The target was a bacterial pleckstrin homology domain-containing protein from Bacillales: MNLIASQPYYQVQREVSEGQQKRSVSDRRIDLYHDRITTHRREFLLTHVFDISYRRIGGGIGLLYLHTSIGVFSYTVNTDPKPFIALFKSMPTDSGRQGEGSS

The starting binder was a nanobody: EVQLVESGGGLVQPGGSLRLSCAASGFTISSKIMAWYRQAPGKGRELVAGIDPGGDPGYADSVKGRFTISRDNAKNTLYLQMNSLRPEDTAVYYCAAVDEGRSPGRRTHHWGQGTLVTVSS

Folding the sequences together gives this model.
């Protein structure tokens, strides 16, 4: 299964261990494949992702939204996701299932 | 009737450059998402680059920094500038126009006939 492209996103987590508080940043990716999109915790068939949208917050930071059959998922991004979104929108959503019009 | 005709393929040495063209008819190319795909011998067709109606391009990781997708709306033509070519870029390259289907999230493609790019010393 070949990775086409990735979009980095970030999570900031607070952890308490042995009475100490630690701050950690988890570097995650949204990965685009020919038939699916994966994130750290989830896998979506491409046909179940209806749209990807993006809202700038400022300071080079924004929110990327996956609009899926099971809801809208948001991801904090600090790189411009428009190239990733353009690739997603270029993908076929039903090729290979029906066997028709594959050429 | 949507038609797409690719041209500009050929034989080129590693490190060389080619520019592919895709002449579109039957629609205005800025009204659709346009893409380049490629198919290497014995492999499936893979997305190389896409450009949305607003002109924002995206690239597969395998070609990022080497290839540039662009369009000339006055000529109704899509382009792929390929630089720093490698033997693994050898493939038939296809132009595609993407229609949003009537169902949410459904997209279908109109394909050109393809143009062969061979990268070999």
């Amino acid at each position: 299964m070949n990775l086409i492209a990735s979009q980095p996103y970030y999570q900031v987590q607070r952890e308490v261990s042995e009475g100490q508080q630690k701050r950690s940043v988890s570097d995650r990716r949204i990965d685009l494949y020919h038939d699916r999109i994966t994130t750290h915790r989830r896998e979506f068939l491409l046909t179940h992702v209806f749209d990807i949208s993006y809202r700038r917050i400022g300071g080079g930071i924004g929110l990327l939204y996956l609009h899926t059959s099971i809801g809208v998922f948001s991801y904090t991004v600090n790189t411009d996701p428009k190239p990733f979104i353009a690739l997603f929108k270029s993908m076929p959503t039903d090729s290979g299932r029906q066997g028709e019009g594959s050429s | 009737e949507v038609q797409l005709v690719e041209s500009g393929g050929g034989l080129v040495q590693p490190g060389g450059s080619l520019r592919l063209s895709c002449a579109a008819s039957g629609f205005t190319i800025s009204s659709k998402i346009m893409a380049w795909y490629r198919q290497a011998p014995g492999k499936g067709r893979e997305l190389v680059a896409g450009i949305d109606p607003g002109g924002d391009p995206g690239y597969a990781d395998s070609v990022k920094g080497r290839f540039t997708i662009s369009r000339d709306n006055a000529k109704n033509t899509l382009y792929l500038q390929m630089n720093s070519l490698r033997p693994e870029d050898t493939a038939v390259y296809y132009c595609a126009a993407v229609d949003e289907g009537r169902s949410p999230g459904r997209r279908t493609h109109h394909w050109g006939q393809g143009t062969l790019v061979t990268v070999s010393s």

The site centred on a target helix spanning Lys82 to Ser90 and the following loop, Met91 to Asp94, with Leu3, Ile4, Ala5 and Phe50 alongside. Numbering is sequential along each chain and follows no antibody scheme. All structures were computed, as was every verdict on whether a mutation helped, hurt or left binding alone; nothing was measured.

At the start, the binder's Ile33, Leu47 and Val98 gathered around target Ser90, whose backbone was hydrogen-bonded to binder Tyr37 and His109. Binder Arg107 lay along the end of the helix and the loop, and framework Asp61 paired backbones with target Ile4.

The first variant, with tyrosine in place of Asp56 in CDR2 and methionine in place of Arg107 in CDR3, was predicted to bind far worse than the start. Asp56 had rested on target Lys82, and Arg107 had hydrogen-bonded to the backbone of target Met91, which a methionine side chain cannot do in the same way. No reliable pose emerged, and the two effects could not be separated.

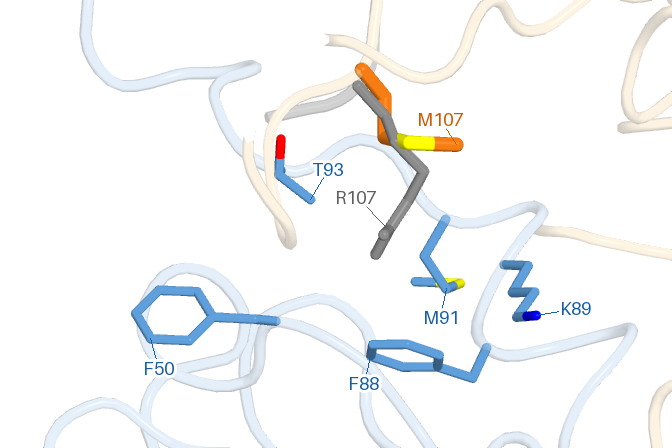
Methionine in place of Arg107, overlaid on the earlier pose near target Phe88, Lys89, Met91 and Thr93, with the old side chain gray, the new one orange and the target blue. Only one of the repeated predictions is pictured each time, with dashes for its possible hydrogen bonds; the text follows the consensus of the predictions, so the two can differ.

Tyrosine in place of Gly58 in CDR2, with isoleucine in place of Val98 in CDR3, was predicted to be strongly deleterious. Gly58 had grazed target Pro83, Ala86 and Leu87, and Val98 had touched target Ser90. A ring may not have fitted against the helix, but the new complex was too uncertain to tell.

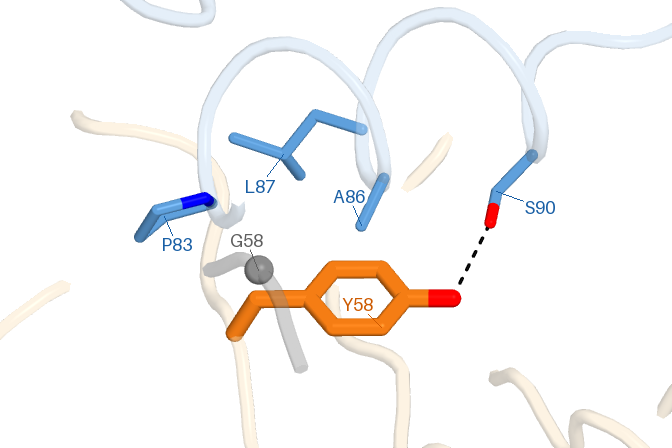
Tyrosine in place of Gly58, beside target Pro83, Ala86, Leu87 and Ser90.

With phenylalanine in place of Val98 as its only mutation, the nanobody was predicted to bind much worse. It could no longer be placed with confidence. In this background, the larger side chain apparently could not substitute for valine against target Ser90.

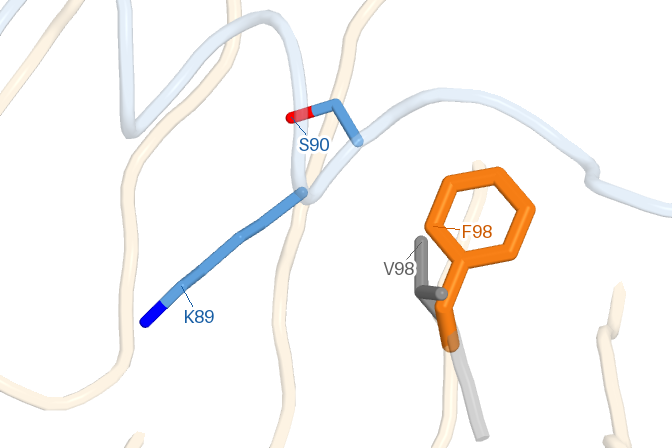
Phenylalanine in place of Val98, overlaid on the earlier pose by target Lys89 and Ser90.

Asparagine in place of Ile33 in CDR1 and threonine in place of Gly58 were together predicted to be highly deleterious. Ile33 had lain against target Lys89 and Ser90. Lost nonpolar contact there or crowding at position 58 could have been responsible, though there was no dependable structure to check.

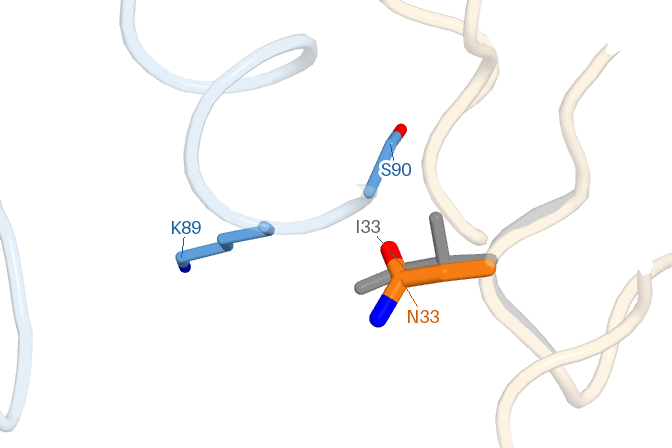
Asparagine in place of Ile33, overlaid on the earlier pose by target Lys89 and Ser90.

Asparagine in place of Asp56 was predicted to be beneficial, and this variant became the running best. Both side chains rested on target Lys82. Elsewhere, binder Tyr37 gained contact with target Pro92 and binder Val98 eased away from target Ser90, among other small adjustments. Asparagine keeps roughly the shape of aspartate without its charge, which suggested that this spot preferred a neutral residue despite the lysine.

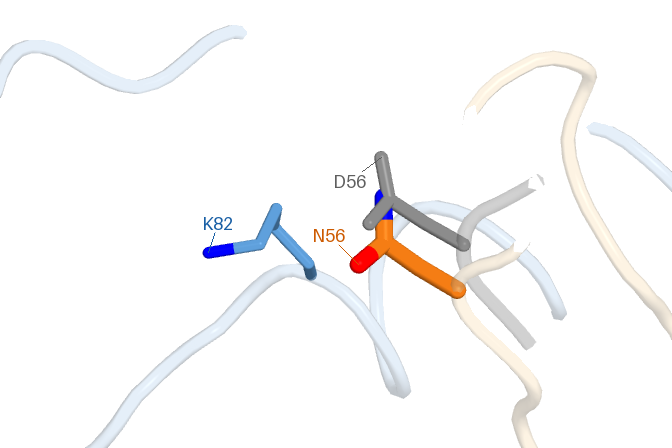
Asparagine in place of Asp56, next to target Lys82.

On that background, phenylalanine in place of Val98 and arginine in place of His110 in CDR3 gave a variant predicted to bind better, and both were carried forward. Valine had only skimmed target Lys89 and Ser90, whereas the ring covered Ser90, Met91 and Pro92. Arg110 gave up the histidine's contact with target Ser102, and binder His109 lost its hydrogen bond to target Ser90. The broader packing plausibly helped, but the same phenylalanine had fared badly before, so its value seemed to depend on Asn56, Arg110 or both.

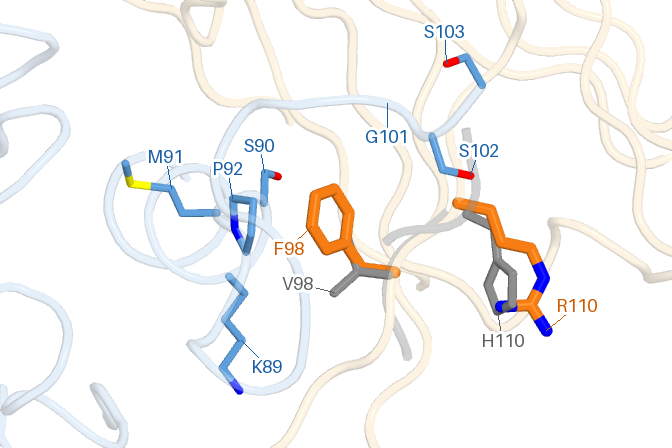
Phenylalanine in place of Val98 and arginine in place of His110, with target Lys89 to Pro92 and Gly101 to Ser103.

Next came phenylalanine in place of Gly58 and valine in place of Phe98, a pair predicted to bind far worse than the running best. No credible pose was found. The variant removed the ring covering target Ser90 to Pro92 and added bulk close to the helix, and either might have sufficed.

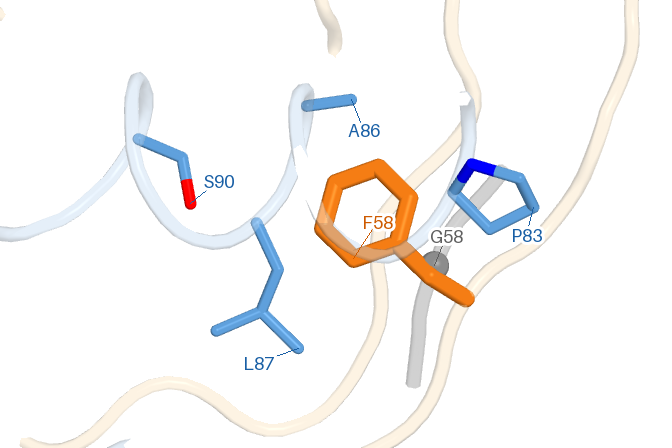
Phenylalanine in place of Gly58, beside target Pro83, Ala86, Leu87 and Ser90.

Serine in place of Asp52 in CDR2 was predicted to be strongly deleterious. The aspartate had made only glancing contact with target Ala86, and the variant had no settled pose, so the contacts did not explain the loss.

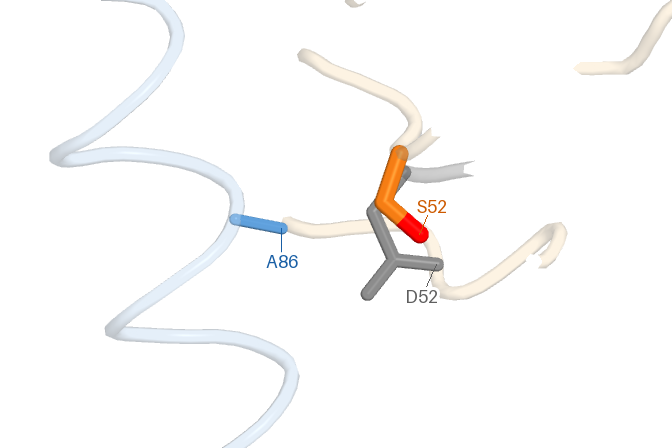
Serine in place of Asp52, near target Ala86.

A CDR3 variant with threonine in place of Arg106 and tyrosine in place of Arg107 was predicted to bind much worse. Arg106 had merely brushed target Thr93, but Arg107 had hydrogen-bonded to the backbone of target Lys89 and Met91. That made position 107 the likelier cause, although the mutations came together and the new pose was unreliable.

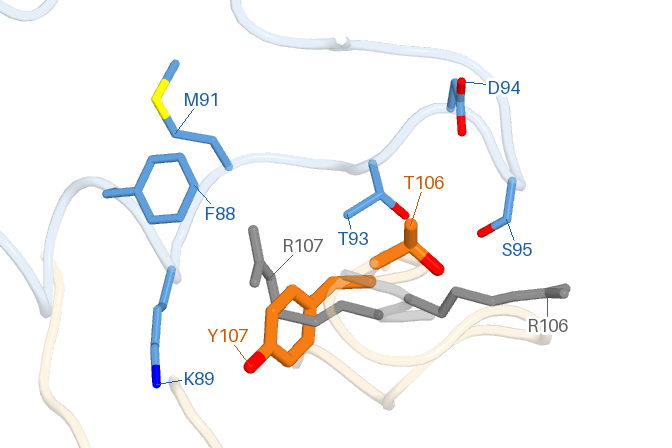
Threonine in place of Arg106 and tyrosine in place of Arg107, overlaid on the earlier pose near target Lys89, Met91 and Thr93.

Lysine in place of Arg107 was predicted to bind worse. The binder shifted, and the lysine lay against target Asp94, without the arginine's bonds to Lys89, Met91 and Thr93. Positive charge alone seemed insufficient, probably because arginine's flat guanidinium group can bridge backbone carbonyls more readily than lysine's amine.

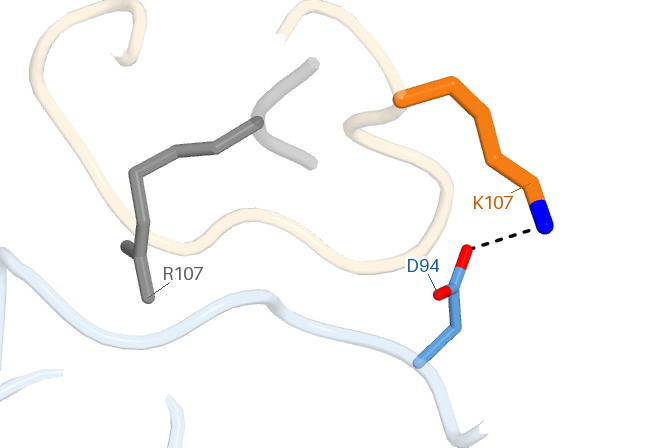
Lysine in place of Arg107 near target Asp94, with the earlier binder overlaid on the new pose.

For glutamate in place of Asn56, the prediction was far worse binding. The longer side chain touched target Lys82 and Ala86 but brought its negative charge close to target Asp80. The pose moved, and binder Arg107 lost some of its hold on target Lys89 and Thr93. Repulsion by Asp80 would also fit the earlier advantage of asparagine over aspartate.

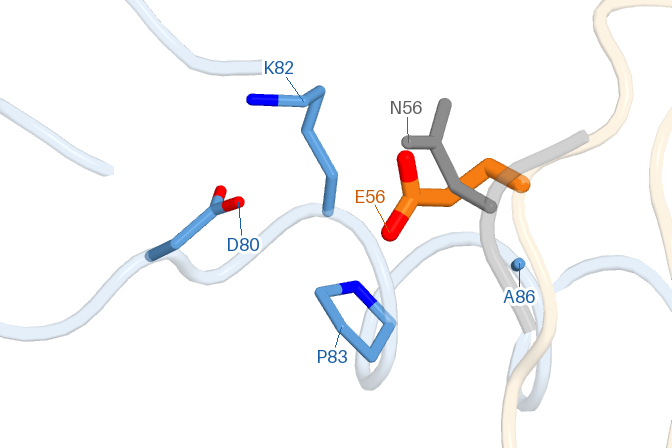
Glutamate in place of Asn56, among target Asp80, Lys82, Pro83 and Ala86.

Alanine in place of Gly58, combined with proline in place of Gly105 in CDR3, was predicted to be highly deleterious. Gly58 had sat just off the target helix and Gly105 just off target Phe50 and Thr93. Glycine allows backbone shapes that other residues, especially proline, resist, so either loop may have been distorted. The modelled complex was too uncertain to say which.

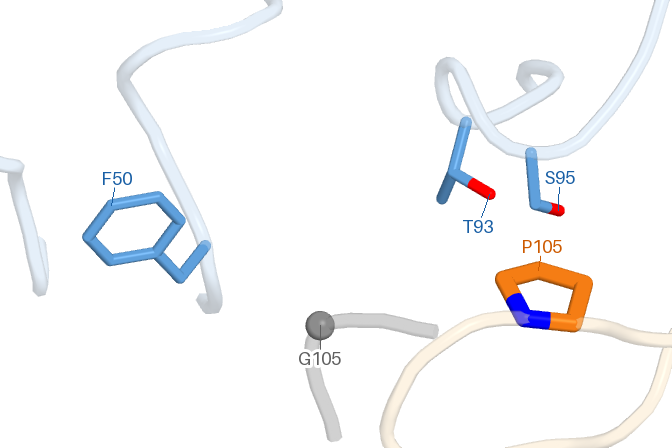
Proline in place of Gly105, overlaid on the earlier pose near target Phe50, Thr93 and Ser95.

Threonine in place of Gly105, on its own, was predicted to bind far worse. It formed a backbone hydrogen bond to target Thr93, which glycine had only grazed, but target Met91 lost both its packing with binder Phe98 and its bond to binder Arg107. The new bond may have come at the expense of more useful contacts.

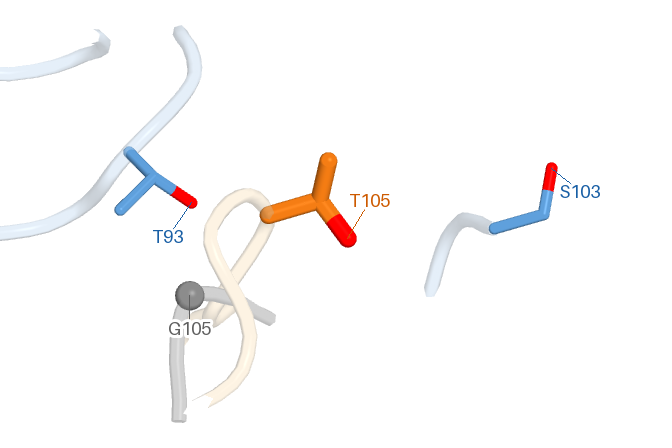
Threonine in place of Gly105 near target Thr93 and Ser103, with the earlier binder overlaid on the new pose.

Threonine in place of Ile33 and threonine in place of the binder's Ser103 in CDR3 were jointly predicted to be beneficial, giving a new running best. Thr33 kept the contacts with target Lys89 and Ser90, while position 103 had no lasting contact before or after. Binder Arg107 gained a hydrogen bond to the backbone of target Phe88. Threonine is branched like isoleucine but smaller and more polar, which may have suited the lysine and serine, though neither mutation was tested alone.

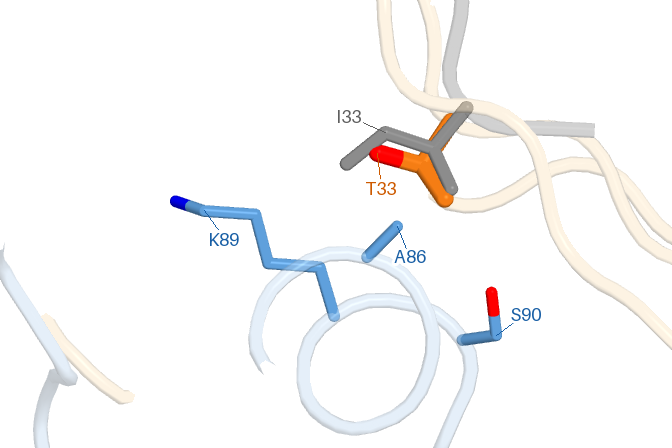
Threonine in place of Ile33, beside target Ala86, Lys89 and Ser90.

Isoleucine in place of Gly105 was predicted to be neutral and was not kept. In the running best, the glycine paired backbones with target Phe50; isoleucine made no steady contact. The binder shifted, and its Phe98 and Arg107 lost some contacts, but its Asp52 gained a salt bridge to target Lys89 and its Arg102 a bond to the backbone of target Leu46. These changes may have cancelled out.

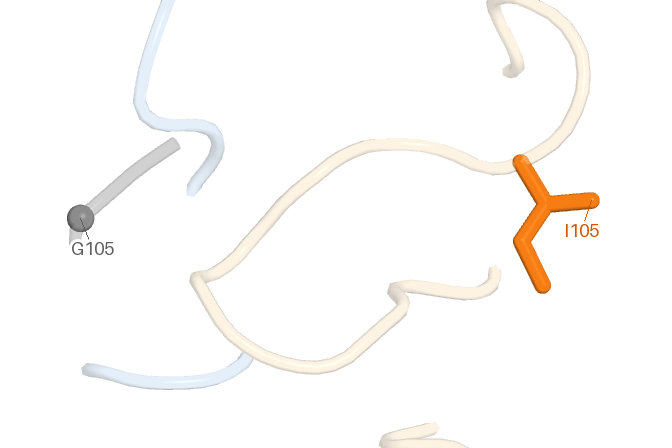
Isoleucine in place of Gly105, with the earlier binder overlaid on the new pose.

With aspartate in place of Asn56 and tyrosine in place of Arg102 in CDR3, the nanobody was predicted to bind much worse. No trustworthy pose remained. Arg102 had lacked a stable target contact, so the restored charge beside target Lys82 was the more obvious suspect, although the tyrosine could not be cleared.

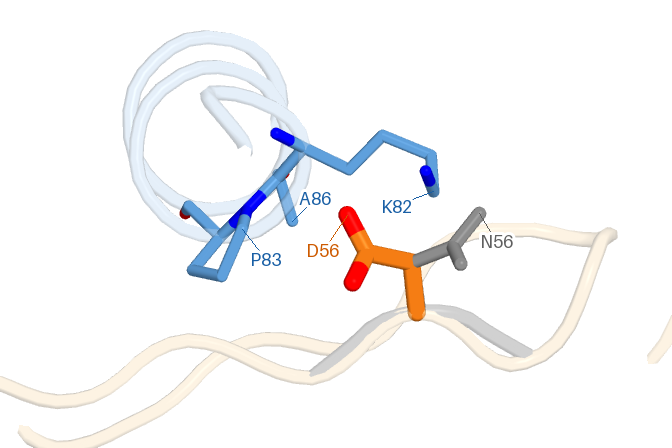
Aspartate in place of Asn56, overlaid on the earlier pose by target Lys82, Pro83 and Ala86.

Isoleucine in place of Thr33 plus aspartate in place of Asn56 was predicted to be strongly deleterious. Position 33 still touched target Lys89 and Ser90, position 56 still touched target Lys82, and some packing was even added elsewhere. The contacts did not account for the result, but it agreed with the other acidic variants at position 56.

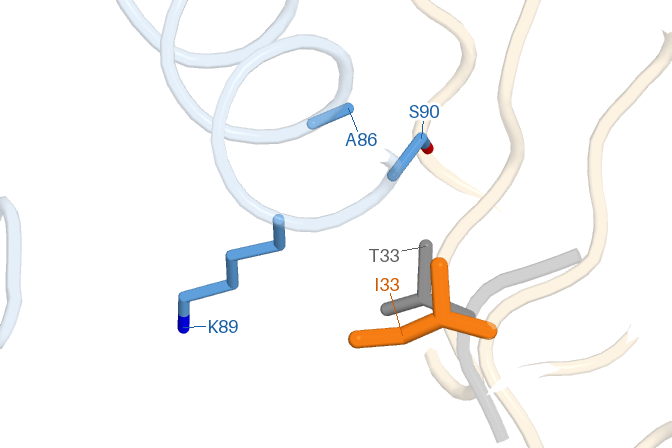
Isoleucine in place of Thr33, beside target Ala86, Lys89 and Ser90.

A variant carrying aspartate in place of Phe98 and tryptophan in place of Pro104 in CDR3 was predicted to bind far worse. The short, charged aspartate kept none of the ring's contacts with target Ser90, Met91 and Pro92. Trp104 settled against target Phe50 and hydrogen bonds appeared elsewhere, so the missing ring was a plausible cause, though not an isolated one.

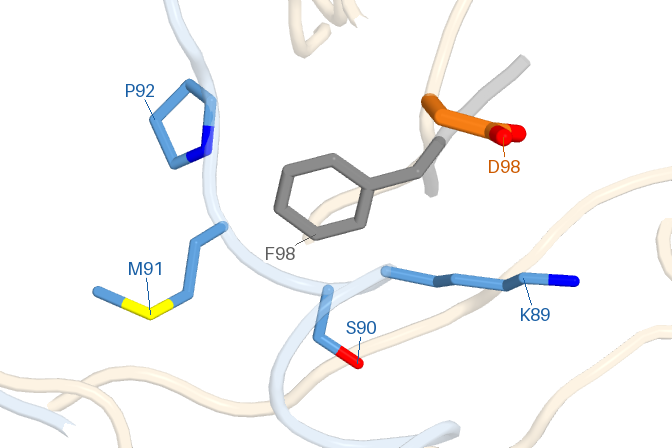
Aspartate in place of Phe98, with target Lys89, Ser90, Met91 and Pro92.

Asparagine in place of Arg107 was predicted to be highly deleterious. Arginine had bonded to the backbone of target Phe88, Lys89 and Met91 while lying along Lys89 and Thr93. The variant could not be placed reliably; asparagine also donates hydrogen bonds, but it is uncharged and was probably too short to reach.

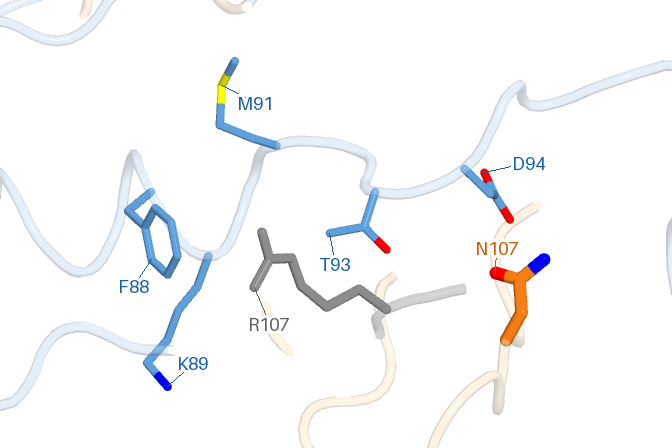
Asparagine in place of Arg107, overlaid on the earlier pose near target Phe88, Lys89, Met91 and Thr93.

The best design overall carried Thr33, Asn56, Phe98, Thr103 and Arg110, had a confidently modelled interface, and was predicted to bind far better than the start: EVQLVESGGGLVQPGGSLRLSCAASGFTISSKTMAWYRQAPGKGRELVAGIDPGGNPGYADSVKGRFTISRDNAKNTLYLQMNSLRPEDTAVYYCAAFDEGRTPGRRTHRWGQGTLVTVSS

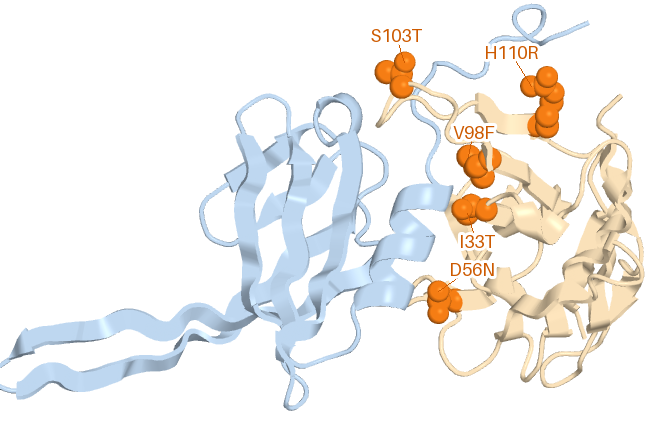
The final complex, with the target pale blue, the binder pale orange and side chains that differ from the start as orange spheres.

Taken together, the predictions favored a binder that gripped the end of the target helix and the loop after it. The clearest preference was arginine at binder position 107, bonding to the backbone of target Phe88, Lys89 and Met91; even lysine fell short. They also favored a neutral amide at 56 against target Lys82, and an aromatic ring at 98 across target Ser90 to Pro92, though only alongside Asn56 and Arg110. Threonine at 33 was favored in company with Thr103. Framework Tyr37, Leu47 and Asp61, with His109 in CDR3, supplied further contacts but were never varied.

The predictions disfavored negative charge at binder position 56, near target Asp80, and serine in place of Asp52. Glycine remained the safest choice at 58, where every replacement fared badly but always came with a second mutation, and at 105, where isoleucine was tolerated in a shifted pose but threonine was not.